Q: How can a binder grip a greasy, valine-rich strand while also satisfying its polar backbone and the charged and aromatic side chains on nearby helices? That is the problem posed by this site on 2DS25.1, a computationally designed protein.

The target sequence is: DEEEIQKAIEELLRKGVSEEEAAIIIVQRFNVAVVVVVQDERQAKHISEYIRRYIPEADVILFANIVVIKVETHELRKRVWEAAQKAY

The starting nanobody, numbered sequentially rather than by an antibody scheme, is: EVQLVESGGGLVQPGGSLRLSCAASGRGVTLLQMAWFRQAPGQEREFVAGIDLLLGRTLYADSVRGRFTNSRDNSKNTLYLQMNSLRAEDTAVYYCAATNFWDIDSLGPLPLYLYWGQGTLVTVSS

A model of the two together, with the target as the first chain:
């Protein structure tokens, strides 16, 4: 699932789709739970690493300054939202 | 730094209409959700209307549903609140709020809004 999302993003970027438009397409196509857009890639990496550590069930995709997070349950969605805010 | 500037407030009679605008400017952060809140004298700030900038979903407080409409102009980076059939109880300072976080389940008061405008006063009085 994470791999499927990652492959789709790479294909969109290769075709010249902007990162922001790719995020919109991915959200619609994969029913993504949380998206965070930050100022720079280092902050995006920090958030992604925090989520992976504390919520290993999450699919976390990082591209440029955008973090896309998909989880399977409402309970995990709440945990992801809270964790992402704390890491931000 | 993101800046939000509200405009369009004023004095209007009951039954009248106003259109509020929120212009977003600044650099470094893409906004993913925006909302209108209001605060009447002596009361706590309350949610009025929200909009999801990724999927276009909208949510309205029960007290304004059917009378207020959120909309946006992507070319102008501006959020609008069309307020019709105004009542005295709609009198308040109206605030625009925004966040760079997006949550599929959250639209309205639950999201953490990081950016706030200074407010625009709406007075509904005979």
């Amino acid at each position: 699932d994470e791999e499927e999302i990652q492959k789709a993003i790479e294909e969109l970027l290769r075709k010249g789709v902007s990162e922001e438009e790719a995020a919109i397409i991915i959200v619609q196509r994969f029913n993504v739970a949380v998206v965070v857009v930050v100022q720079d890639e280092r902050q995006a990496k920090h958030i992604s690493e925090y989520i992976r550590r504390y919520i290993p069930e999450a699919d976390v995709i990082l591209f440029a300054n955008i973090v896309v997070i998909k989880v399977e349950t409402h309970e995990l969605r709440k945990r992801v939202w809270e964790a992402a805010q704390k890491a931000y | 730094e993101v800046q939000l500037v509200e405009s369009g407030g004023g004095l209007v009679q009951p039954g009248g209409s106003l259109r509020l605008s929120c212009a977003a400017s600044g650099r470094g952060v893409t906004l993913l959700q925006m909302a209108w809140f209001r605060q009447a004298p002596g009361q706590e700030r309350e949610f009025v209307a929200g909009i999801d900038l990724l999927l276009g979903r909208t949510l309205y407080a029960d007290s304004v549903r059917g009378r207020f409409t959120n909309s946006r102009d992507n070319s102008k980076n501006t959020l609008y609140l069309q307020m019709n059939s105004l009542r005295a109880e709609d009198t308040a300072v109206y605030y625009c709020a925004a966040t760079n976080f997006w949550d599929i389940d959250s639209l309205g008061p639950l999201p953490l809004y990081l950016y706030w405008g200074q407010g625009t006063l709406v007075t509904v009085s005979s």

A: Each trial changes the nanobody and compares it with the best design so far, called the reference. All structures and outcomes are model predictions, so experiments might show something different.

Q: What's the likely effect of L to N at position 55 and L to I at position 112?

A: A predicted loss in binding. L55 rests against the target's V27 and Q28, and L112 against its Q85. The variant has no reliable placement, so lost nonpolar contact is only a plausible cause, and neither change can be singled out.

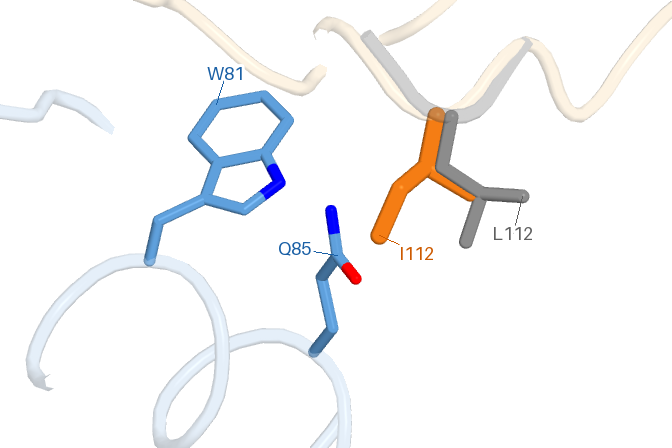
L to I at position 112 near target W81 and Q85, overlaid on the reference pose, with the old side chain gray, the new one orange and target residues blue. These views use one predicted model apiece and draw its polar contacts as dashes; a bond that most other predictions lack is treated as absent in the text.

Q: Do L to Y at position 55, I to V at position 104 and L to Q at position 114 leave binding unchanged?

A: No, predicted binding goes down. Besides disturbing L55, this shortens I104, which touches target N31 and R77, and puts a polar group where L114 meets target Y88. The new contacts are too uncertain to show which matters.

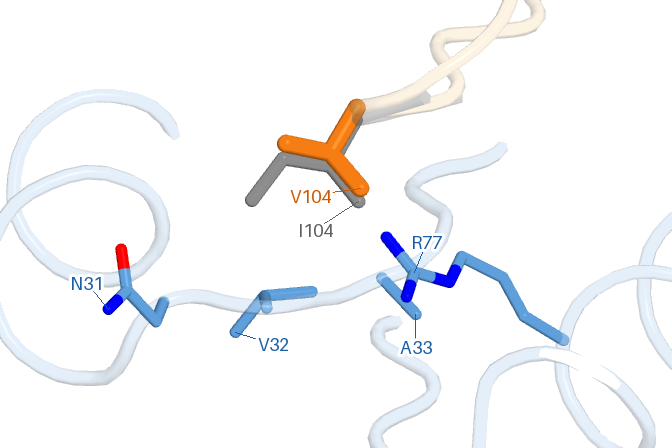
I to V at position 104, with target N31, A33 and R77.

Q: True or false: G to V at position 28 strengthens binding.

A: True, modelled binding improves. Glycine only grazes target V38 and Q39, whereas valine supplies a side chain that settles against Q39. That apparently outweighs lost packing between binder N100 and target Y88. V28 joins the reference.

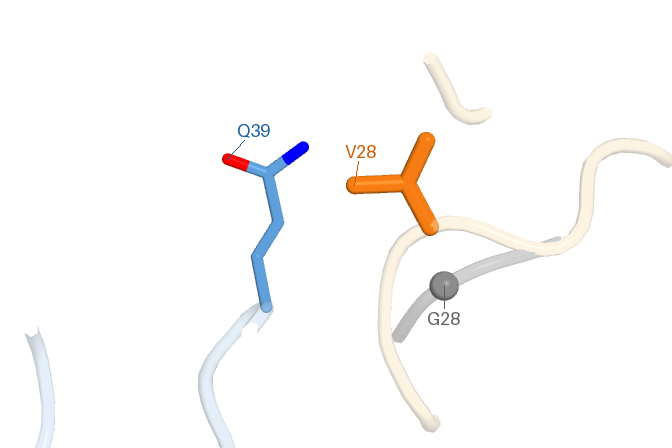
G to V at position 28, with target Q39.

Q: Beneficial, detrimental or neutral: L to Y at position 32, D to N at position 103 and L to M at position 112?

A: Strongly detrimental, by prediction. L32 lies against target V35 and V37, while D103 and L112 meet target W81 and Q85 respectively. Tyrosine may crowd the strand, but with three changes and no dependable pose, that is conjecture.

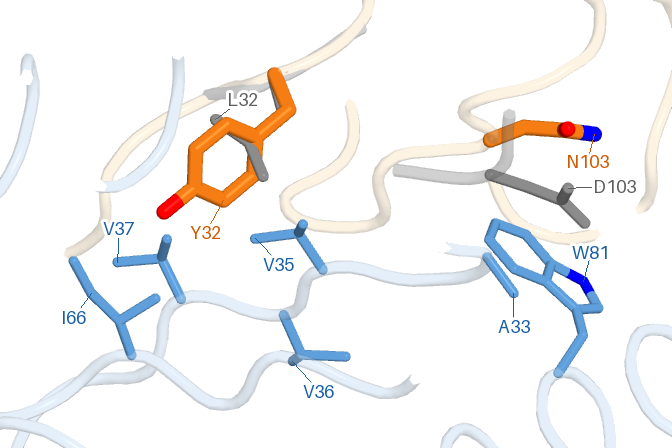
L to Y at position 32 and D to N at position 103, overlaid on the reference pose, with target V35, V37 and W81.

Q: What happens to binding with N to Q at position 100?

A: It is predicted to get much weaker. N100 hydrogen-bonds to the backbone of target V37 and to target Y88. Glutamine keeps the amide but carries it one carbon farther out, probably spoiling that geometry, though the variant's placement is unresolved.

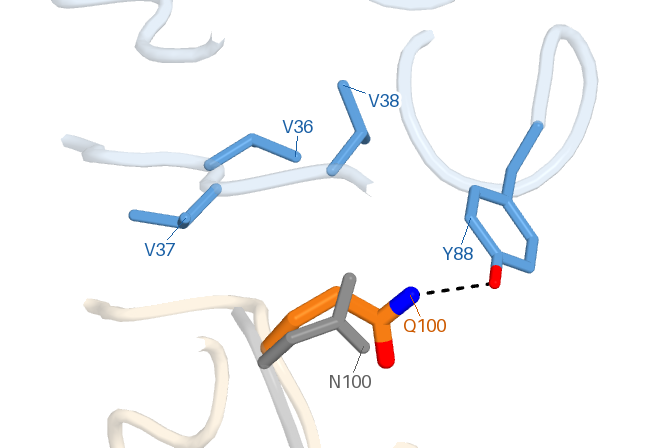
N to Q at position 100, with target V37 and Y88.

Q: What's the likely effect of Y to V at position 115?

A: Binding is predicted to weaken. Valine cannot replace the hydrogen bond from Y115 to target Y88. Binder N100 regains its packing there, but binder V28 and V29 lose theirs around target V38 and Q39, suggesting a wider shift.

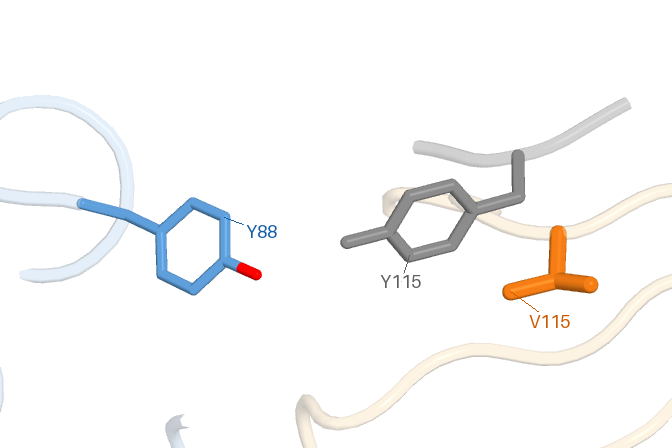
Y to V at position 115, with target Y88.

Q: Is binding unchanged by L to K at position 55 and F to Q at position 101?

A: No, computed binding falls sharply. F101 nestles among target V36, W81, A84, Q85 and Y88, and L55 covers target V27. Making both polar plausibly sacrifices hydrophobic burial, although no trustworthy pose emerges to confirm it.

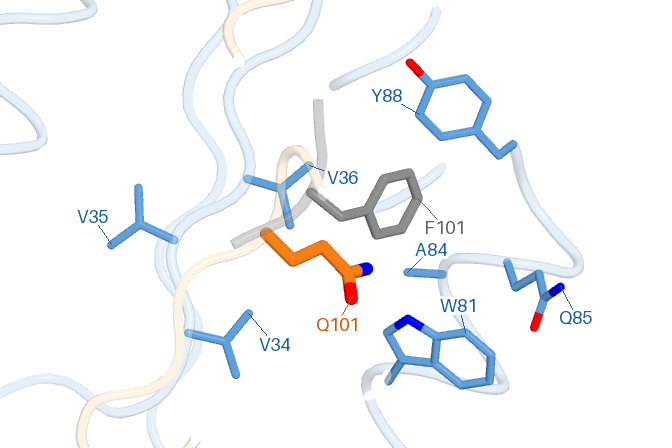
F to Q at position 101, with target V36, W81, A84 and Y88.

Q: True or false: I to V at position 104 with S to G at position 106 strengthens binding.

A: True, predicted binding improves, and both enter the reference. V104 keeps the backbone hydrogen bond to target A33 but loses contact with target R77. Binder W102 gains packing on target V32, while binder V28 loosens from target Q39. Neither residue at 106 makes a lasting contact, so glycine may help through loop shape, but its share is unknown.

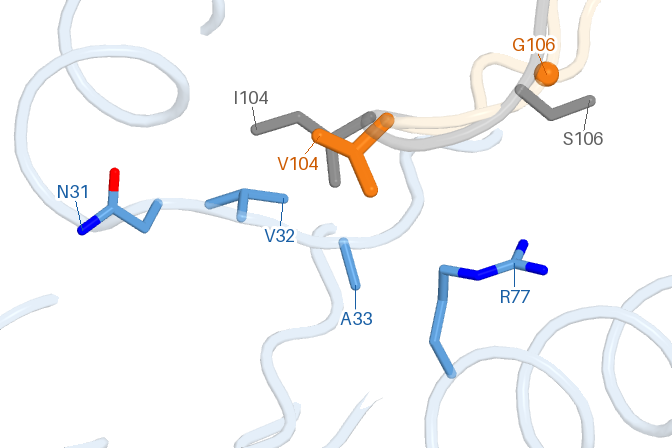
I to V at position 104 and S to G at position 106, with target V32, A33 and R77.

Q: Choose a label for L to W at position 32 and F to L at position 101: beneficial, detrimental or neutral.

A: Detrimental, with a large predicted loss. Both positions stay hydrophobic, so shape probably matters: tryptophan may be too bulky against target V35 and V37, and leucine may underfill the space F101 occupies. The variant cannot be placed reliably.

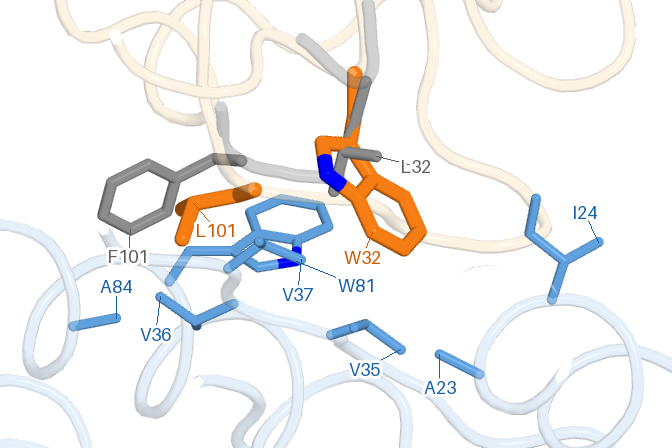
F to L at position 101 and L to W at position 32, with target V35, V36, V37 and W81.

Q: What happens if we go with P to D at position 109 and L to H at position 112?

A: Binding is expected to improve, and both changes carry forward. L112 only brushes the target at this stage, whereas histidine hydrogen-bonds to target W81. Position 109 has no stable contact before or after. Binder D103 gains contact with target R77, though binder W102 and P111 lose some packing.

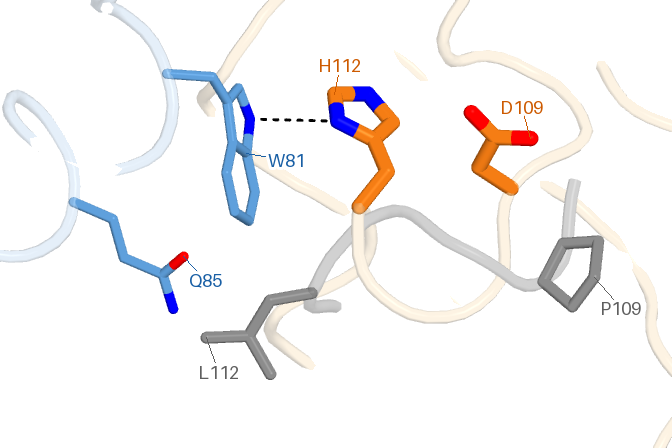
L to H at position 112 and P to D at position 109, with target W81 and Q85.

Q: What's the likely effect of V to A at position 28 and F to H at position 101?

A: A large predicted loss in binding. Binder V28 now hardly reaches target Q39, so suspicion falls on putting a smaller, more polar ring against target V36, A84 and Y88. The changes come together and the pose is uncertain, so this remains an inference.

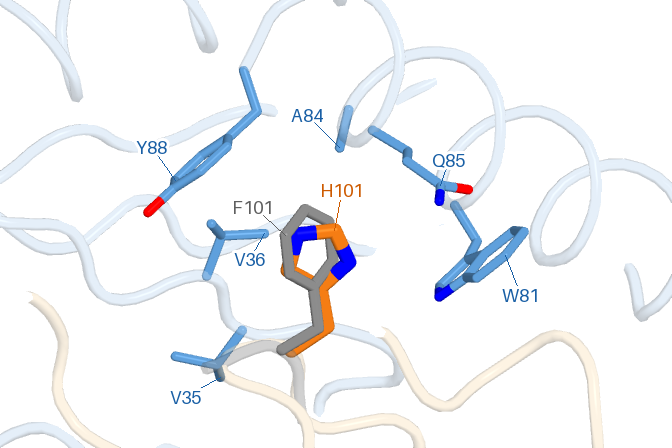
F to H at position 101, with target V36, A84 and Y88.

Q: Does H to L at position 112 leave binding unchanged?

A: No, modelled binding goes up, and leucine returns to the reference. It trades histidine's hydrogen bond for packing on target W81 and a backbone hydrogen bond to target Q85, and binder P111 gains the same contacts. Of the earlier pair only D109 remains, suggesting that aspartate, rather than histidine, drives that gain.

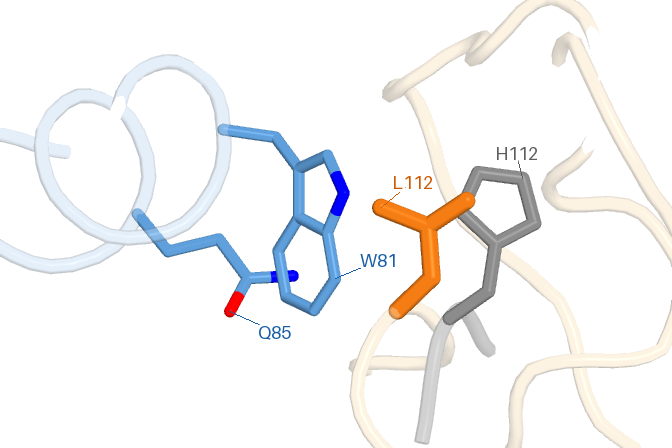
H to L at position 112, with target W81 and Q85.

Q: True or false: T to R at position 30, G to D at position 108 and P to G at position 111 strengthen binding.

A: True, according to the predictions, and all three are kept. R30 retains threonine's contact with target V37 and adds a salt bridge to target E20, a plausible but unisolated source of the gain. Position 108 still makes no persistent contact. G111 keeps the backbone bond to target Q85 but leaves target W81, which binder D109 now touches.

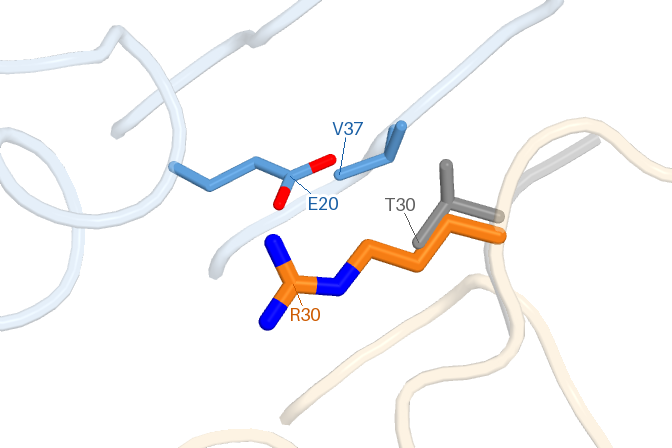
T to R at position 30, with target E20 and V37.

Q: Is D to Y at position 109 beneficial, detrimental or neutral?

A: Detrimental, as computed. Both side chains lie against target W81, while binder L114 loses contact with target Q85. The contacts offer little further explanation.

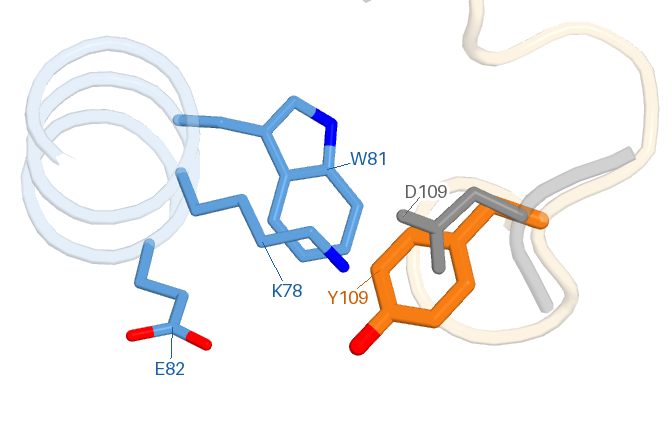
D to Y at position 109, with target K78, W81 and E82.

Q: What happens to binding with N to S at position 100?

A: It is predicted to get far weaker. Serine preserves the hydrogen bonds to target V37 and Y88, although binder L112 loses its backbone bond to target Q85. That hardly explains so large a drop.

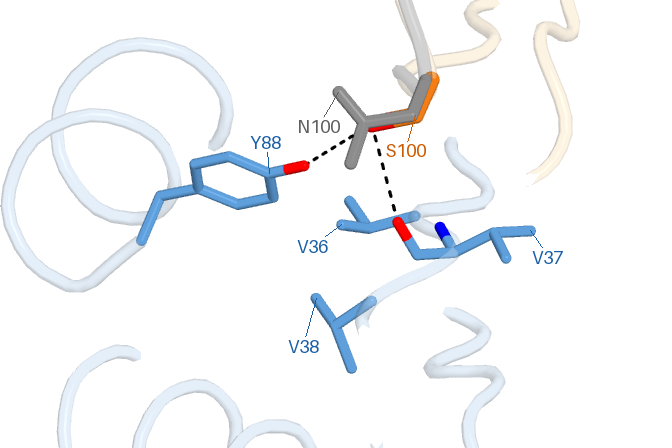
N to S at position 100, with target V37 and Y88.

Q: What's the likely effect of L to D at position 54, N to G at position 100 and L to V at position 112?

A: A severe loss in binding is expected. A charge arrives where L54 covers target I24 and V35, the amide of N100 disappears, and the side chain facing target W81 shrinks. Any could contribute, and no convincing pose emerges.

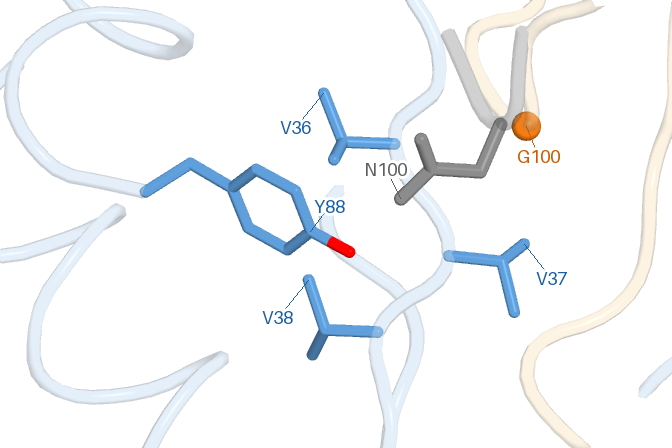
N to G at position 100, overlaid on the reference pose, with target V37 and Y88.

Q: Does L to I at position 114 leave binding unchanged?

A: Yes, predicted binding is about the same. Both isomers rest on target Q85 and Y88, so this spot seems to tolerate either branching pattern. The reference keeps leucine.

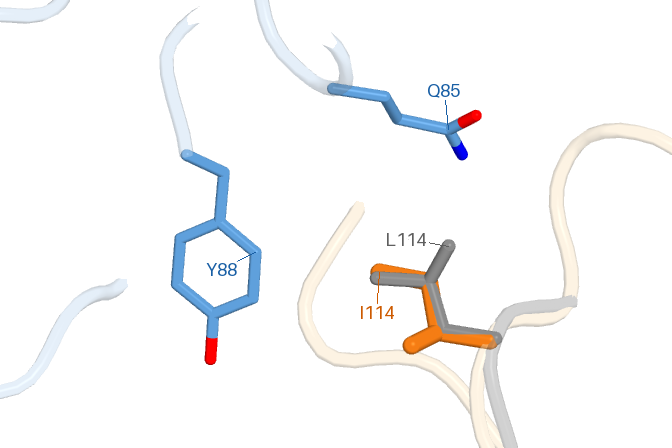
L to I at position 114, with target Q85 and Y88.

Q: Which design is best overall?

A: The reference carrying V28, R30, V104, G106, D108, D109 and G111. It is predicted to bind far better than the start, with a confidently modelled interface.

Its sequence is: EVQLVESGGGLVQPGGSLRLSCAASGRVVRLLQMAWFRQAPGQEREFVAGIDLLLGRTLYADSVRGRFTNSRDNSKNTLYLQMNSLRAEDTAVYYCAATNFWDVDGLDDLGLYLYWGQGTLVTVSS

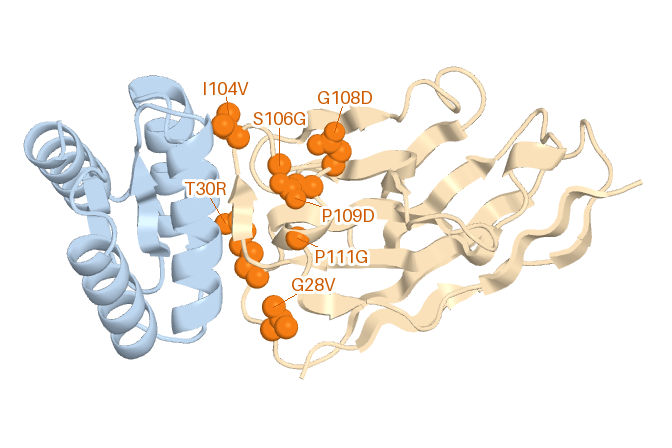
The whole final complex, with the target pale blue, the binder pale orange and side chains that differ from the start as orange spheres.

Q: What does this target want from a binder?

A: The predictions favor a CDR3 loop that pairs backbone to backbone with the target strand, joining binder N100, W102 and V104 to target V37, V35 and A33. Asparagine suits position 100 far better than glutamine or serine. Phenylalanine at 101 fills the space between strand and helix, and binder leucines 32, 54 and 55 cover the neighboring nonpolar surface.

Around that core, they favor complementary charges, with binder R30 facing target E20, and binder D103 and D105 facing target R77. Along target W81, Q85 and Y88, they favor aspartate at binder position 109, leucine at 112, leucine or isoleucine at 114, and tyrosine at 115.

Avoid replacing N100, shrinking Y115 to valine or putting tyrosine at 109. Polar or bulkier replacements for the core leucines, and any loss of F101, also look unfavorable, although that evidence comes only from combined changes.